Substitutions in a minibinder against a BLUF domain-containing protein

An aspartate sits amid the largely hydrophobic strands and helix that form this site on the BLUF domain-containing protein from Aureimonas glaciei. All structures, and every gain, loss or tie in binding, are computed rather than measured.

Target sequence: MPIRIVYASQVCPYVGRQEMHAIVSLADESNRRDGITGVVAFDEFQVIQVLEGPRDVVEALYDRILKDDRDEGILTLQKHEIETARFPDWTMIERPIADVLMLINDLI

Starting binder, 91 residues: MERYLIMLILRLVGDKLRPLMALRGKIPYDISEEEIDKMEKEAKSKFPEEIWEQIVKYAEKFGARILFAKKIPQDDGNPRVVALLLIDIDR

Structure prediction before any mutation:
């Protein structure tokens, strides 16, 4: 059964934009193979992300994110099983932050 | 006039809120006063008065209206409060 994780984090201020994209698996080709979908947005060094997909792969990705030394604080806002993915046709994509903040109002 | 959303994340220890994180984003669209009033009323209904008053005090520091607020349980025993705030900057 697929799972959704919603989290916010603070990335260390020395981390570049491409490094931030790698931490959050933005536009990573492996997402399609693994069935990971979702959205991410940034406010400077702060991240808000929605992860959806098969439990094992989403939990593995989130565990990697949690253990990455380049982020300093992660706040899990939602973690639960879902029946139907909200983002079934996309990989991990970046959206304007206001859109993601409004979206999360509907999820959590 | 420019409009911003602020997502404020607070830690609740006992009955006291402490700020943890804020994320901001400019929005290109209006939210009507009627819709804002409705959203704020709904958010207020979910909290005890003493906690709501603290959320209001944080929103007032930004000059903001509250569109959404929710308490989220955490494994560490200290729930998080997520508040989505709306601010207008008039020039």
């Amino acid at each position: 059964m697929p799972i959704r994780i919603v989290y916010a984090s603070q990335v260390c201020p020395y981390v570049g934009r491409q490094e931030m994209h790698a931490i959050v698996s933005l536009a990573d080709e492996s997402n399609r193979r693994d069935g990971i979908t979702g959205v991410v947005a940034f406010d400077e060094f702060q991240v808000i992300q929605v992860l959806e997909g098969p439990r094992d792969v989403v939990e593995a990705l989130y565990d990697r994110i949690l253990k990455d030394d380049r982020d300093e604080g992660i706040l899990t806002l939602q973690k639960h099983e879902i029946e139907t993915a909200r983002f079934p046709d996309w990989t991990m994509i970046e959206r304007p932050i206001a859109d993601v903040l409004m979206l999360i109002n509907d999820l959590i | 006039m420019e409009r911003y959303l602020i997502m404020l994340i607070l830690r609740l220890v006992g009955d006291k809120l402490r700020p943890l994180m804020a994320l901001r984003g400019k929005i290109p669209y209006d939210i009507s006063e009627e819709e804002i009033d409705k959203m704020e009323k709904e958010a207020k209904s979910k909290f005890p008065e003493e906690i709501w008053e603290q959320i209001v005090k944080y929103a007032e520091k930004f000059g903001a209206r509250i569109l959404f607020a929710k308490k989220i349980p955490q494994d560490d025993g200290n729930p998080r409060v997520v508040a989505l705030l709306l601010i207008d900057i008039d020039r």

Each step modifies the reference, the best design so far.

Step 1 combines A22N, F68L, K70Y and Q74M. The binder's Ala22 and Gln74 hydrogen-bond to the target's Gln46 and Thr76, Phe68 rests against Asn105 and Ile108, and Lys70 bonds to the Ile108 backbone. The predicted binding outlook is strongly negative. Tyr70 bonds to Asn105 instead, Leu68 loses Ile108, and Met74 only grazes Thr76. The lost backbone bonds may contribute.

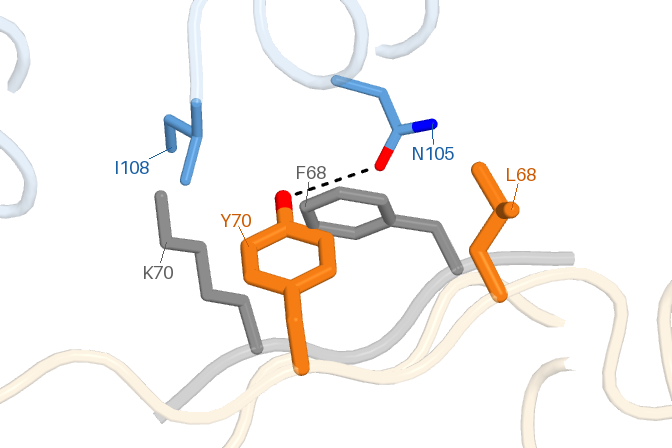
K70Y and F68L beside Asn105 and Ile108, with old side chains gray, new ones orange and target residues blue. The close-ups each come from a single predicted structure, whose polar contacts are dashed; the text counts only contacts that most of the models share.

Step 2 makes M21S, A22H and L84D. On the binder's second strand, Met21 covers the target's Ala8, Ser9 and Leu75 and Ala22 bonds to Gln46, while fourth-strand Leu84 meets Leu101. The variant is modelled as a severely compromised binder. Ser21 and His22 hardly reach the target, and Asp84's new bond to Asn105 probably cannot repay the lost hydrophobic packing.

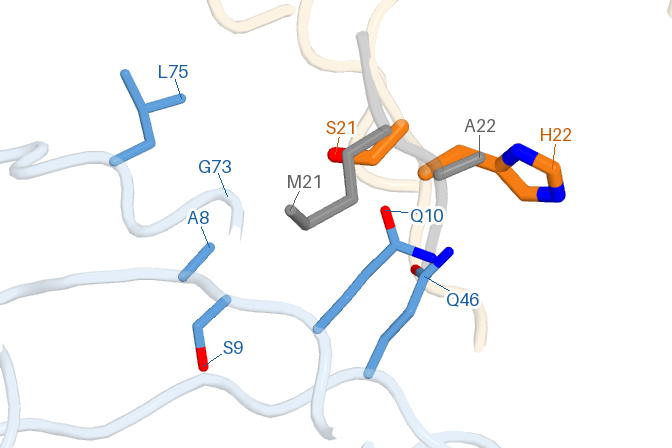
M21S and A22H near the target's Ala8, Ser9, Gln46 and Leu75.

Step 3 is R24K, where the binder's arginine makes a backbone hydrogen bond to the target's Asp43. Predicted binding resembles that of the reference, which stays. Lysine keeps both the bond and the positive charge.

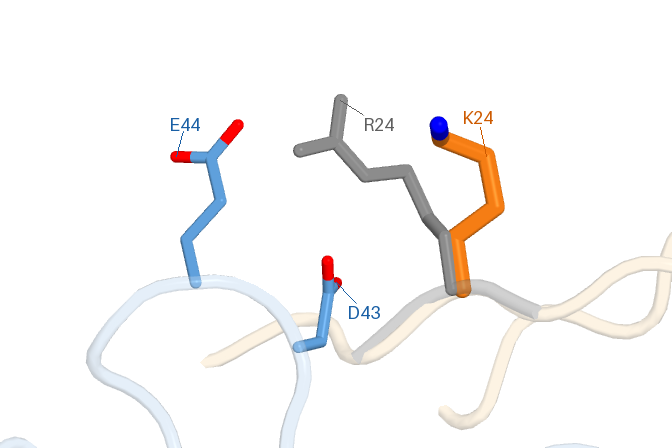
R24K beside the target's Asp43 and Glu44.

Step 4 brings L20N, F68H and I72Q. The binder's Leu20 lies against the target's Leu75, Phe68 against Asn105 and Ile108, and Ile72 against Leu77. One would expect this variant to bind far more weakly. All three replacements merely brush the target, suggesting that polar groups cover its exposed leucines poorly.

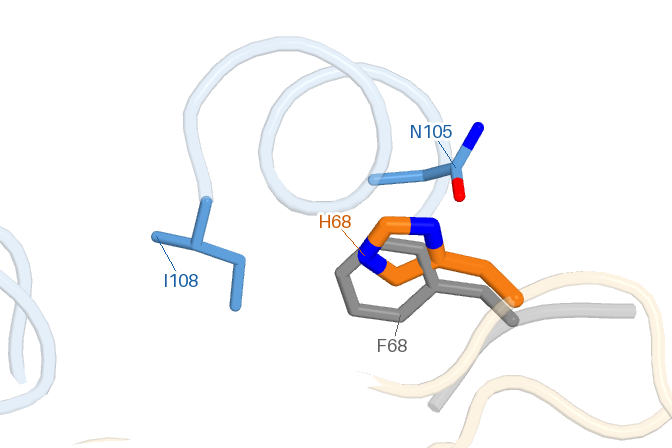
F68H beside the target's Asn105 and Ile108.

Step 5 joins L5F, A22M, L23I and R24H. The binder's Leu5 touches the target's Ala98 and Met102, Leu23 touches Gln46, Ile48 and Ile97, and Ala22 and Arg24 make their backbone bonds. The complex is likely much looser. Those bonds survive and His24 adds another to Asp43, but Phe5 trades Met102 for Leu101 and Ile23 loses Ile48. Side-chain shape may therefore matter even among hydrophobic residues.

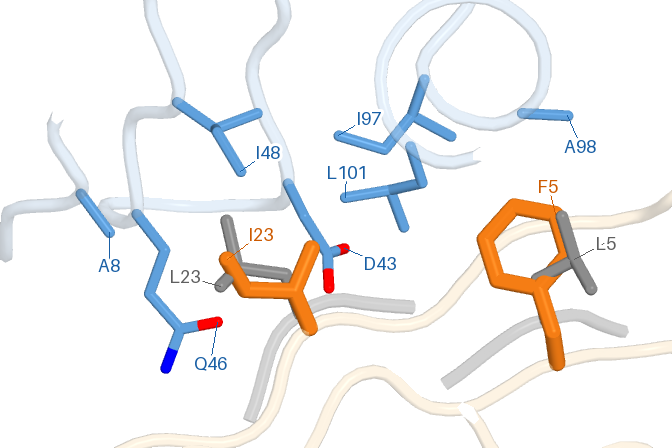
L23I and L5F near the target's Gln46, Ile48, Ile97, Ala98 and Leu101.

Step 6 tries L5I, M7L and F68M. The binder's Leu5, Met7 and Phe68 line the target's helix, at Ala98 and Met102, Leu101 and Ile104, and Asn105 and Ile108 respectively. With these substitutions, predicted binding weakens. Ile5 adds Leu101, but Leu7 loses Ile104 and Met68 loses Ile108. Leucine may lack the reach of methionine at position 7.

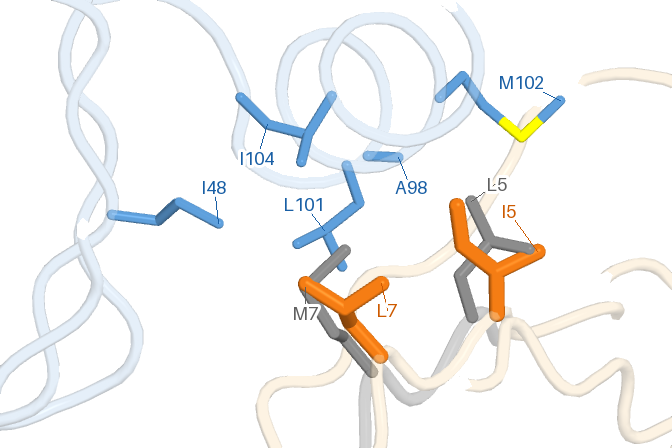
L5I and M7L near the target's Ala98, Leu101, Met102 and Ile104.

Step 7 is F68A alone, removing the binder's third-strand ring from the target's Asn105 and Ile108. The predicted outlook is positive, and this becomes the reference. Ala68 scarcely touches Asn105, so its contacts do not explain the gain. Perhaps a small residue lets the helix settle against the binder's sheet.

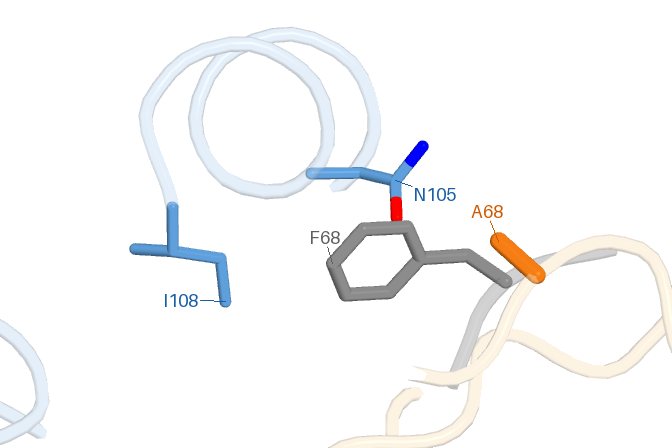
F68A beside the target's Asn105 and Ile108.

Step 8 combines M21L, G25K, I72V and L84E. The binder's Met21 now covers the target's Ala8, Ser9, Gln46 and Leu75, Gly25 skims the helix, Ile72 meets Leu77 and Ile108, and Leu84 meets Asn105. The variant is predicted to be a badly compromised binder, with no reliable placement on the target. New charges in a greasy interface are a possible cause.

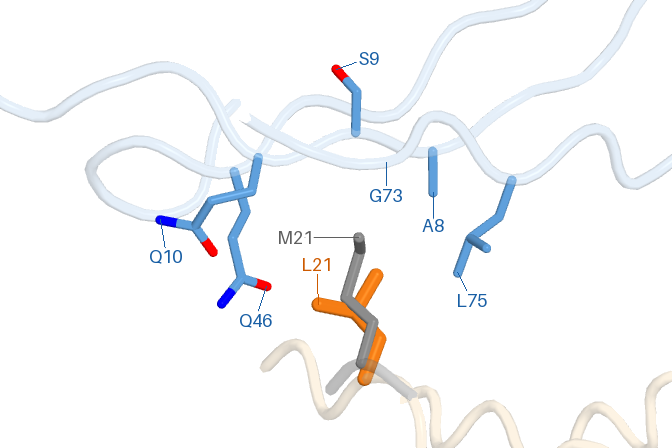
M21L, with the variant laid onto the earlier design's pose, near the target's Ala8, Ser9, Gln46 and Leu75.

Step 9 makes L20S, Y29L and I72F. The binder's Leu20 covers the target's Leu75, loop residue Tyr29 grazes Met102, and Ile72 contacts Leu77 and Ile108. Predicted binding trails the reference by far. Again the binding position is uncertain. Serine could leave Leu75 bare, and phenylalanine could crowd Leu77.

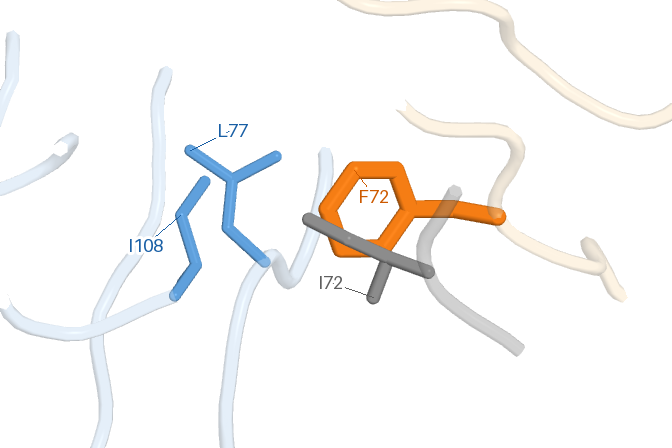
I72F beside the target's Leu77 and Ile108.

Step 10, R18E, reverses a charge on the binder's second strand, at a residue with no lasting target contact. One would expect binding about as tight as before. Glutamate also stays clear of the target, and the reference stands.

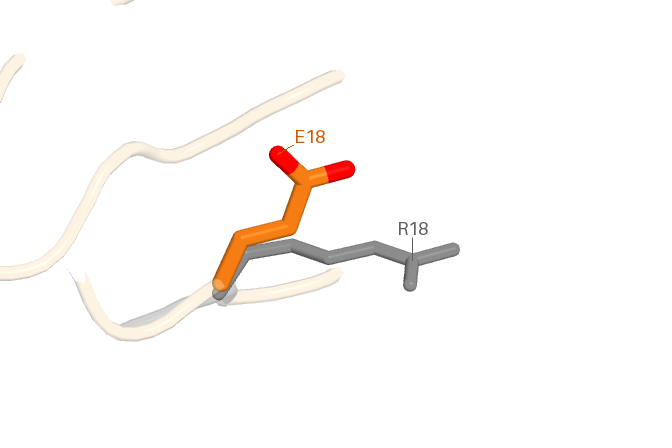
R18E, with no target residue close enough to draw.

Step 11 is K61R, in the binder's second helix, away from the interface. The complex is likely no different from the reference, which is retained. Arginine preserves the charge and likewise makes no stable contact.

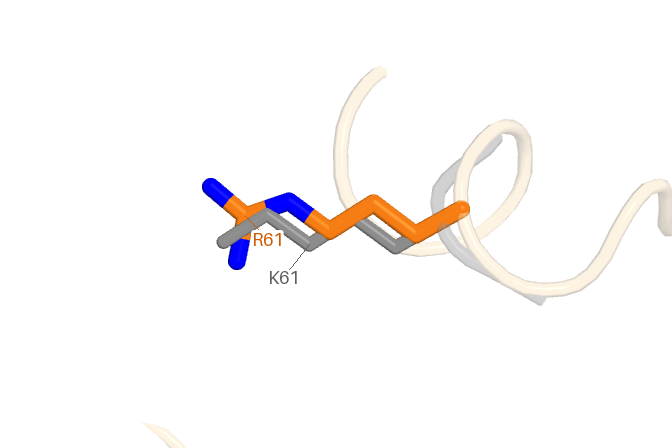
K61R, with no target residue near enough to show.

Step 12 brings A22Q, R24K, I27Y and D88E. The binder's Ala22 and Arg24 make backbone bonds to the target's Gln46 and Asp43, loop residue Ile27 brushes Ala98, and Asp88 has no partner. With these, predicted binding improves, and all four enter the reference. Gln22 loses its bond, Lys24 keeps its own, and Glu88 remains uninvolved. Tyr27 settles on Met102, while the binder's Leu5, Met7 and Leu23 gain Leu101, Ile48 and Asp43 respectively. Aromatic rings suit methionine, but this contact's share of the gain is unknown.

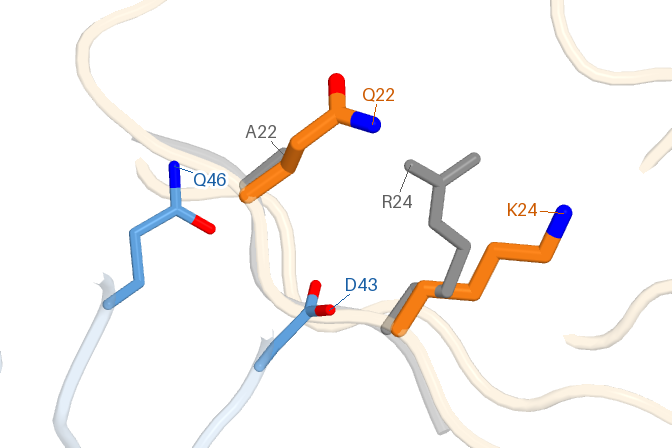
R24K and A22Q beside the target's Asp43 and Gln46.

Step 13 combines K26P, K46E and R80L. The binder's Lys26 grazes the target's Ala98, its helical Lys46 is outside the interface, and Arg80 grazes Leu75. The predicted outlook is positive, making this the reference. Pro26 lightly touches Ile97 and Ala98, Leu80 lightly touches Leu75, Thr76 and Leu77, and Glu46 stays clear. The binder's Leu23 exchanges Asp43 for Val47. Removing charges beside hydrophobic surface may help, as may proline's rigidity.

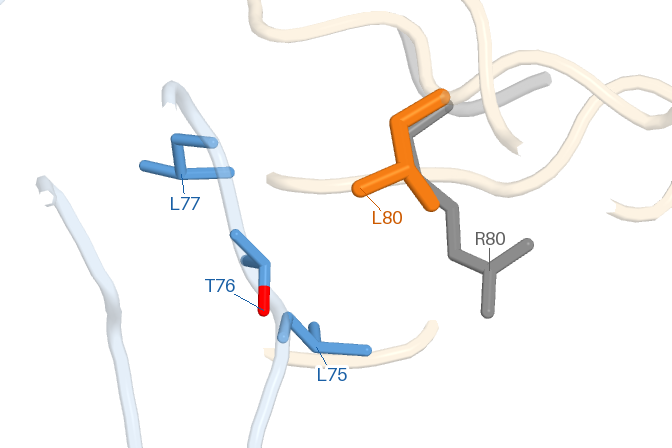
R80L beside the target's Leu75, Thr76 and Leu77.

Step 14 tries L5I alone, where the binder's leucine contacts the target's Ala98, Leu101 and Met102. The variant is modelled as equivalent to the reference and is not adopted. Ile5 releases Met102, which the binder's Tyr29 picks up. This hints that the other substitutions caused the loss in step 6, although the background differs.

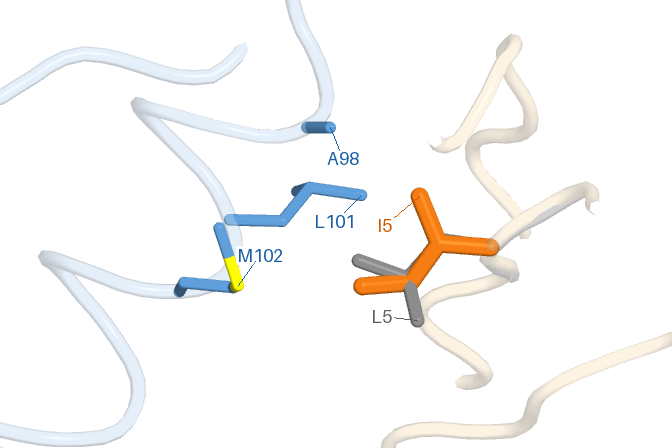
L5I beside the target's Ala98, Leu101 and Met102.

Step 15 is G25F, at a second-strand binder glycine that just reaches the target's Ile97. Predicted binding falls far behind the reference. Phe25 contacts Asp43, Gln46, Ile97 and Leu101, and Lys24 gains a backbone bond to Gln46. Yet the binder's Leu5, Ile9 and Leu23 lose Met102, Leu77 and Val47 respectively. The ring probably acts as a wedge, disturbing packing across the interface.

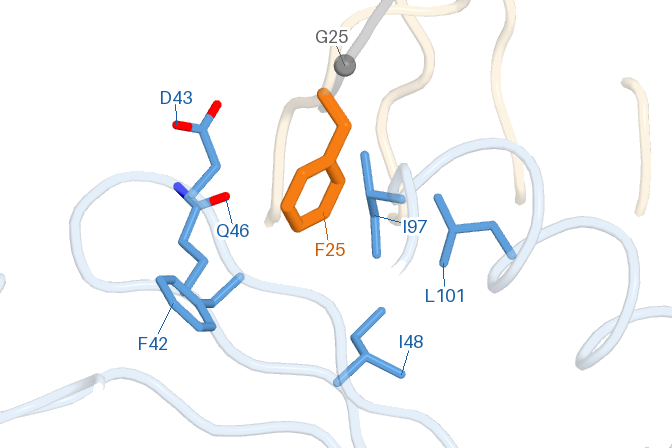
G25F among the target's Asp43, Gln46, Ile97 and Leu101.

Step 16 is Y29N, at a binder loop tyrosine that now hydrogen-bonds to the target's Asp99. One would expect roughly unchanged binding, and the reference stays. Asn29 makes no lasting contact, Tyr27 gains Ala98, and some strand packing slips. The bond to Asp99 seems dispensable, perhaps because water can replace it.

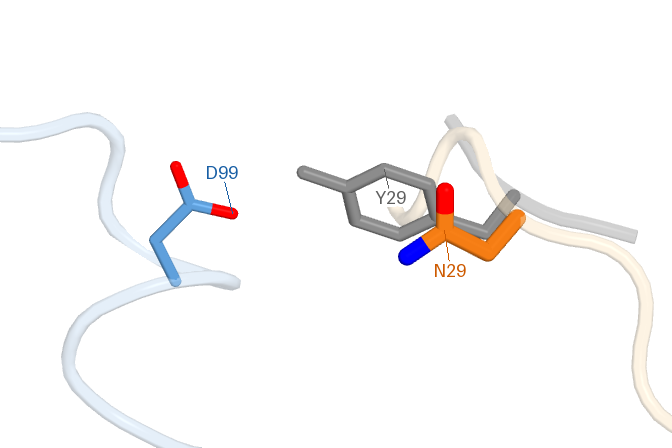
Y29N near the target's Asp99.

Step 17 joins Y27W, Y29F and V82L. The binder's Tyr27 lies on the target's Met102, Tyr29 bonds to Asp99, and Val82 meets Ile108. The complex is likely looser. Trp27 keeps Met102, Phe29 lacks the bonding hydroxyl, and Leu82 shifts to Leu77. Since step 16 tolerated losing that bond, the added bulk at 27 or 82 is a plausible cause.

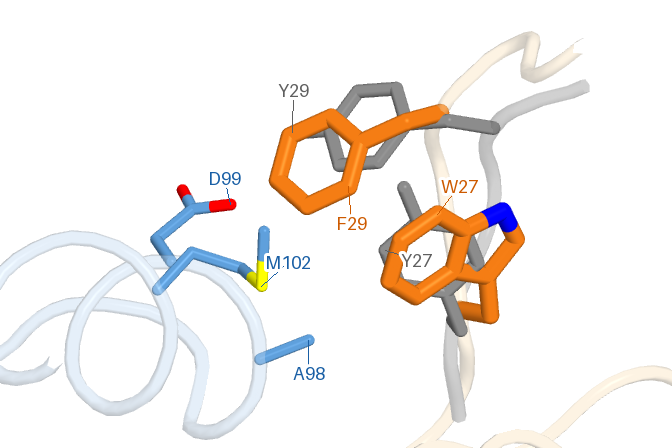
Y27W and Y29F near the target's Ala98, Asp99 and Met102.

Step 18 makes R11H, M21F, G25N and P26Q. The binder's Met21 covers the target's Ala8, Ser9 and Leu75, while Arg11 grazes Leu75, Gly25 grazes Ile97, and Pro26 grazes Ile97 and Ala98. With these, predicted binding weakens. His11 loses contact, Phe21 trades Leu75 for Gln46, Asn25 presses on Ile97 and Ala98, and Gln26 bonds to Asp43. Tyr27 loses Met102, so the new contacts may come at the expense of better ones.

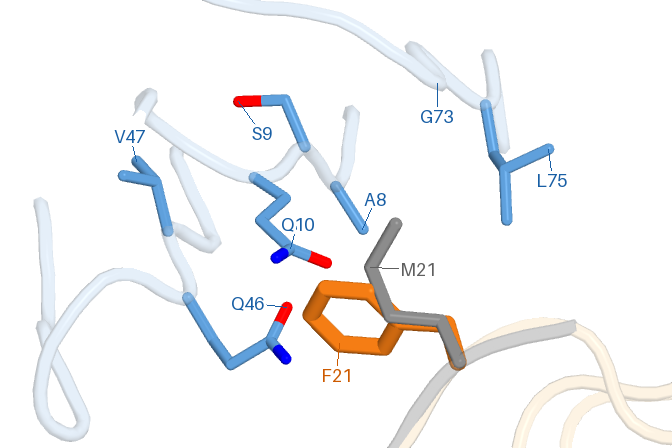
M21F near the target's Ala8, Ser9, Gln46 and Leu75.

Step 19 combines L5A, L23R and Y29F. The binder's Leu5 rests on the target's Ala98, Leu101 and Met102, Leu23 on Gln46, Val47 and Ile48, and Tyr29 bonds to Asp99. The predicted outlook is strongly negative, and no dependable binding arrangement emerges. Alanine probably leaves a gap, while arginine puts charge against hydrophobic surface.

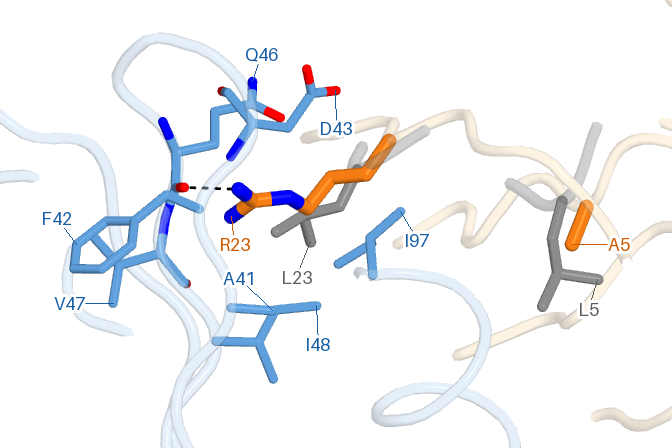
L23R and L5A, with the target's Asp43, Gln46, Val47, Ile48 and Ile97.

The best design is that of step 13, carrying A22Q, R24K, K26P, I27Y, K46E, F68A, R80L and D88E. Its interface is confidently modelled, and its predicted binding is far better than the starting binder's.

Final binder: MERYLIMLILRLVGDKLRPLMQLKGPYPYDISEEEIDKMEKEAKSEFPEEIWEQIVKYAEKFGARILAAKKIPQDDGNPLVVALLLIEIDR

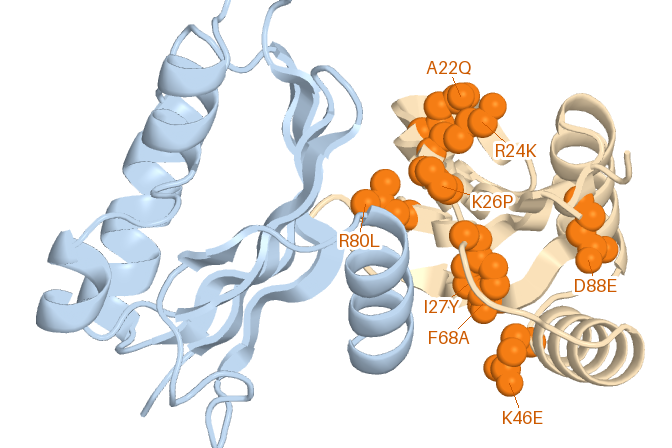
The final complex, with the target pale blue, the binder pale orange and side chains that differ from the start as orange spheres.

The predictions favor a hydrophobic binder sheet with well-fitted side chains. Leu or Ile at 5, Met7 and Leu23 cover the target's helix and the strand around Ile48, with Tyr27 against Met102. Ile9, Leu20, Met21 and Ile72 cover Leu75 and Leu77, while Val82 and Leu84 meet Ile108 and Asn105. Backbone hydrogen bonds border this patch, from Lys or Arg at 24 to the target's Asp43, Lys70 to Asn105, and Gln74 to Thr76.

The predictions also favor glycine at binder position 25 and alanine at 68, and tolerate the substitutions tried singly at 18, 29 and 61. They argue against a ring at 25 and, less firmly because those substitutions came in groups, against polar or charged residues at 20, 21, 23, 72 and 84. Extra contacts are a poor trade when they displace existing packing.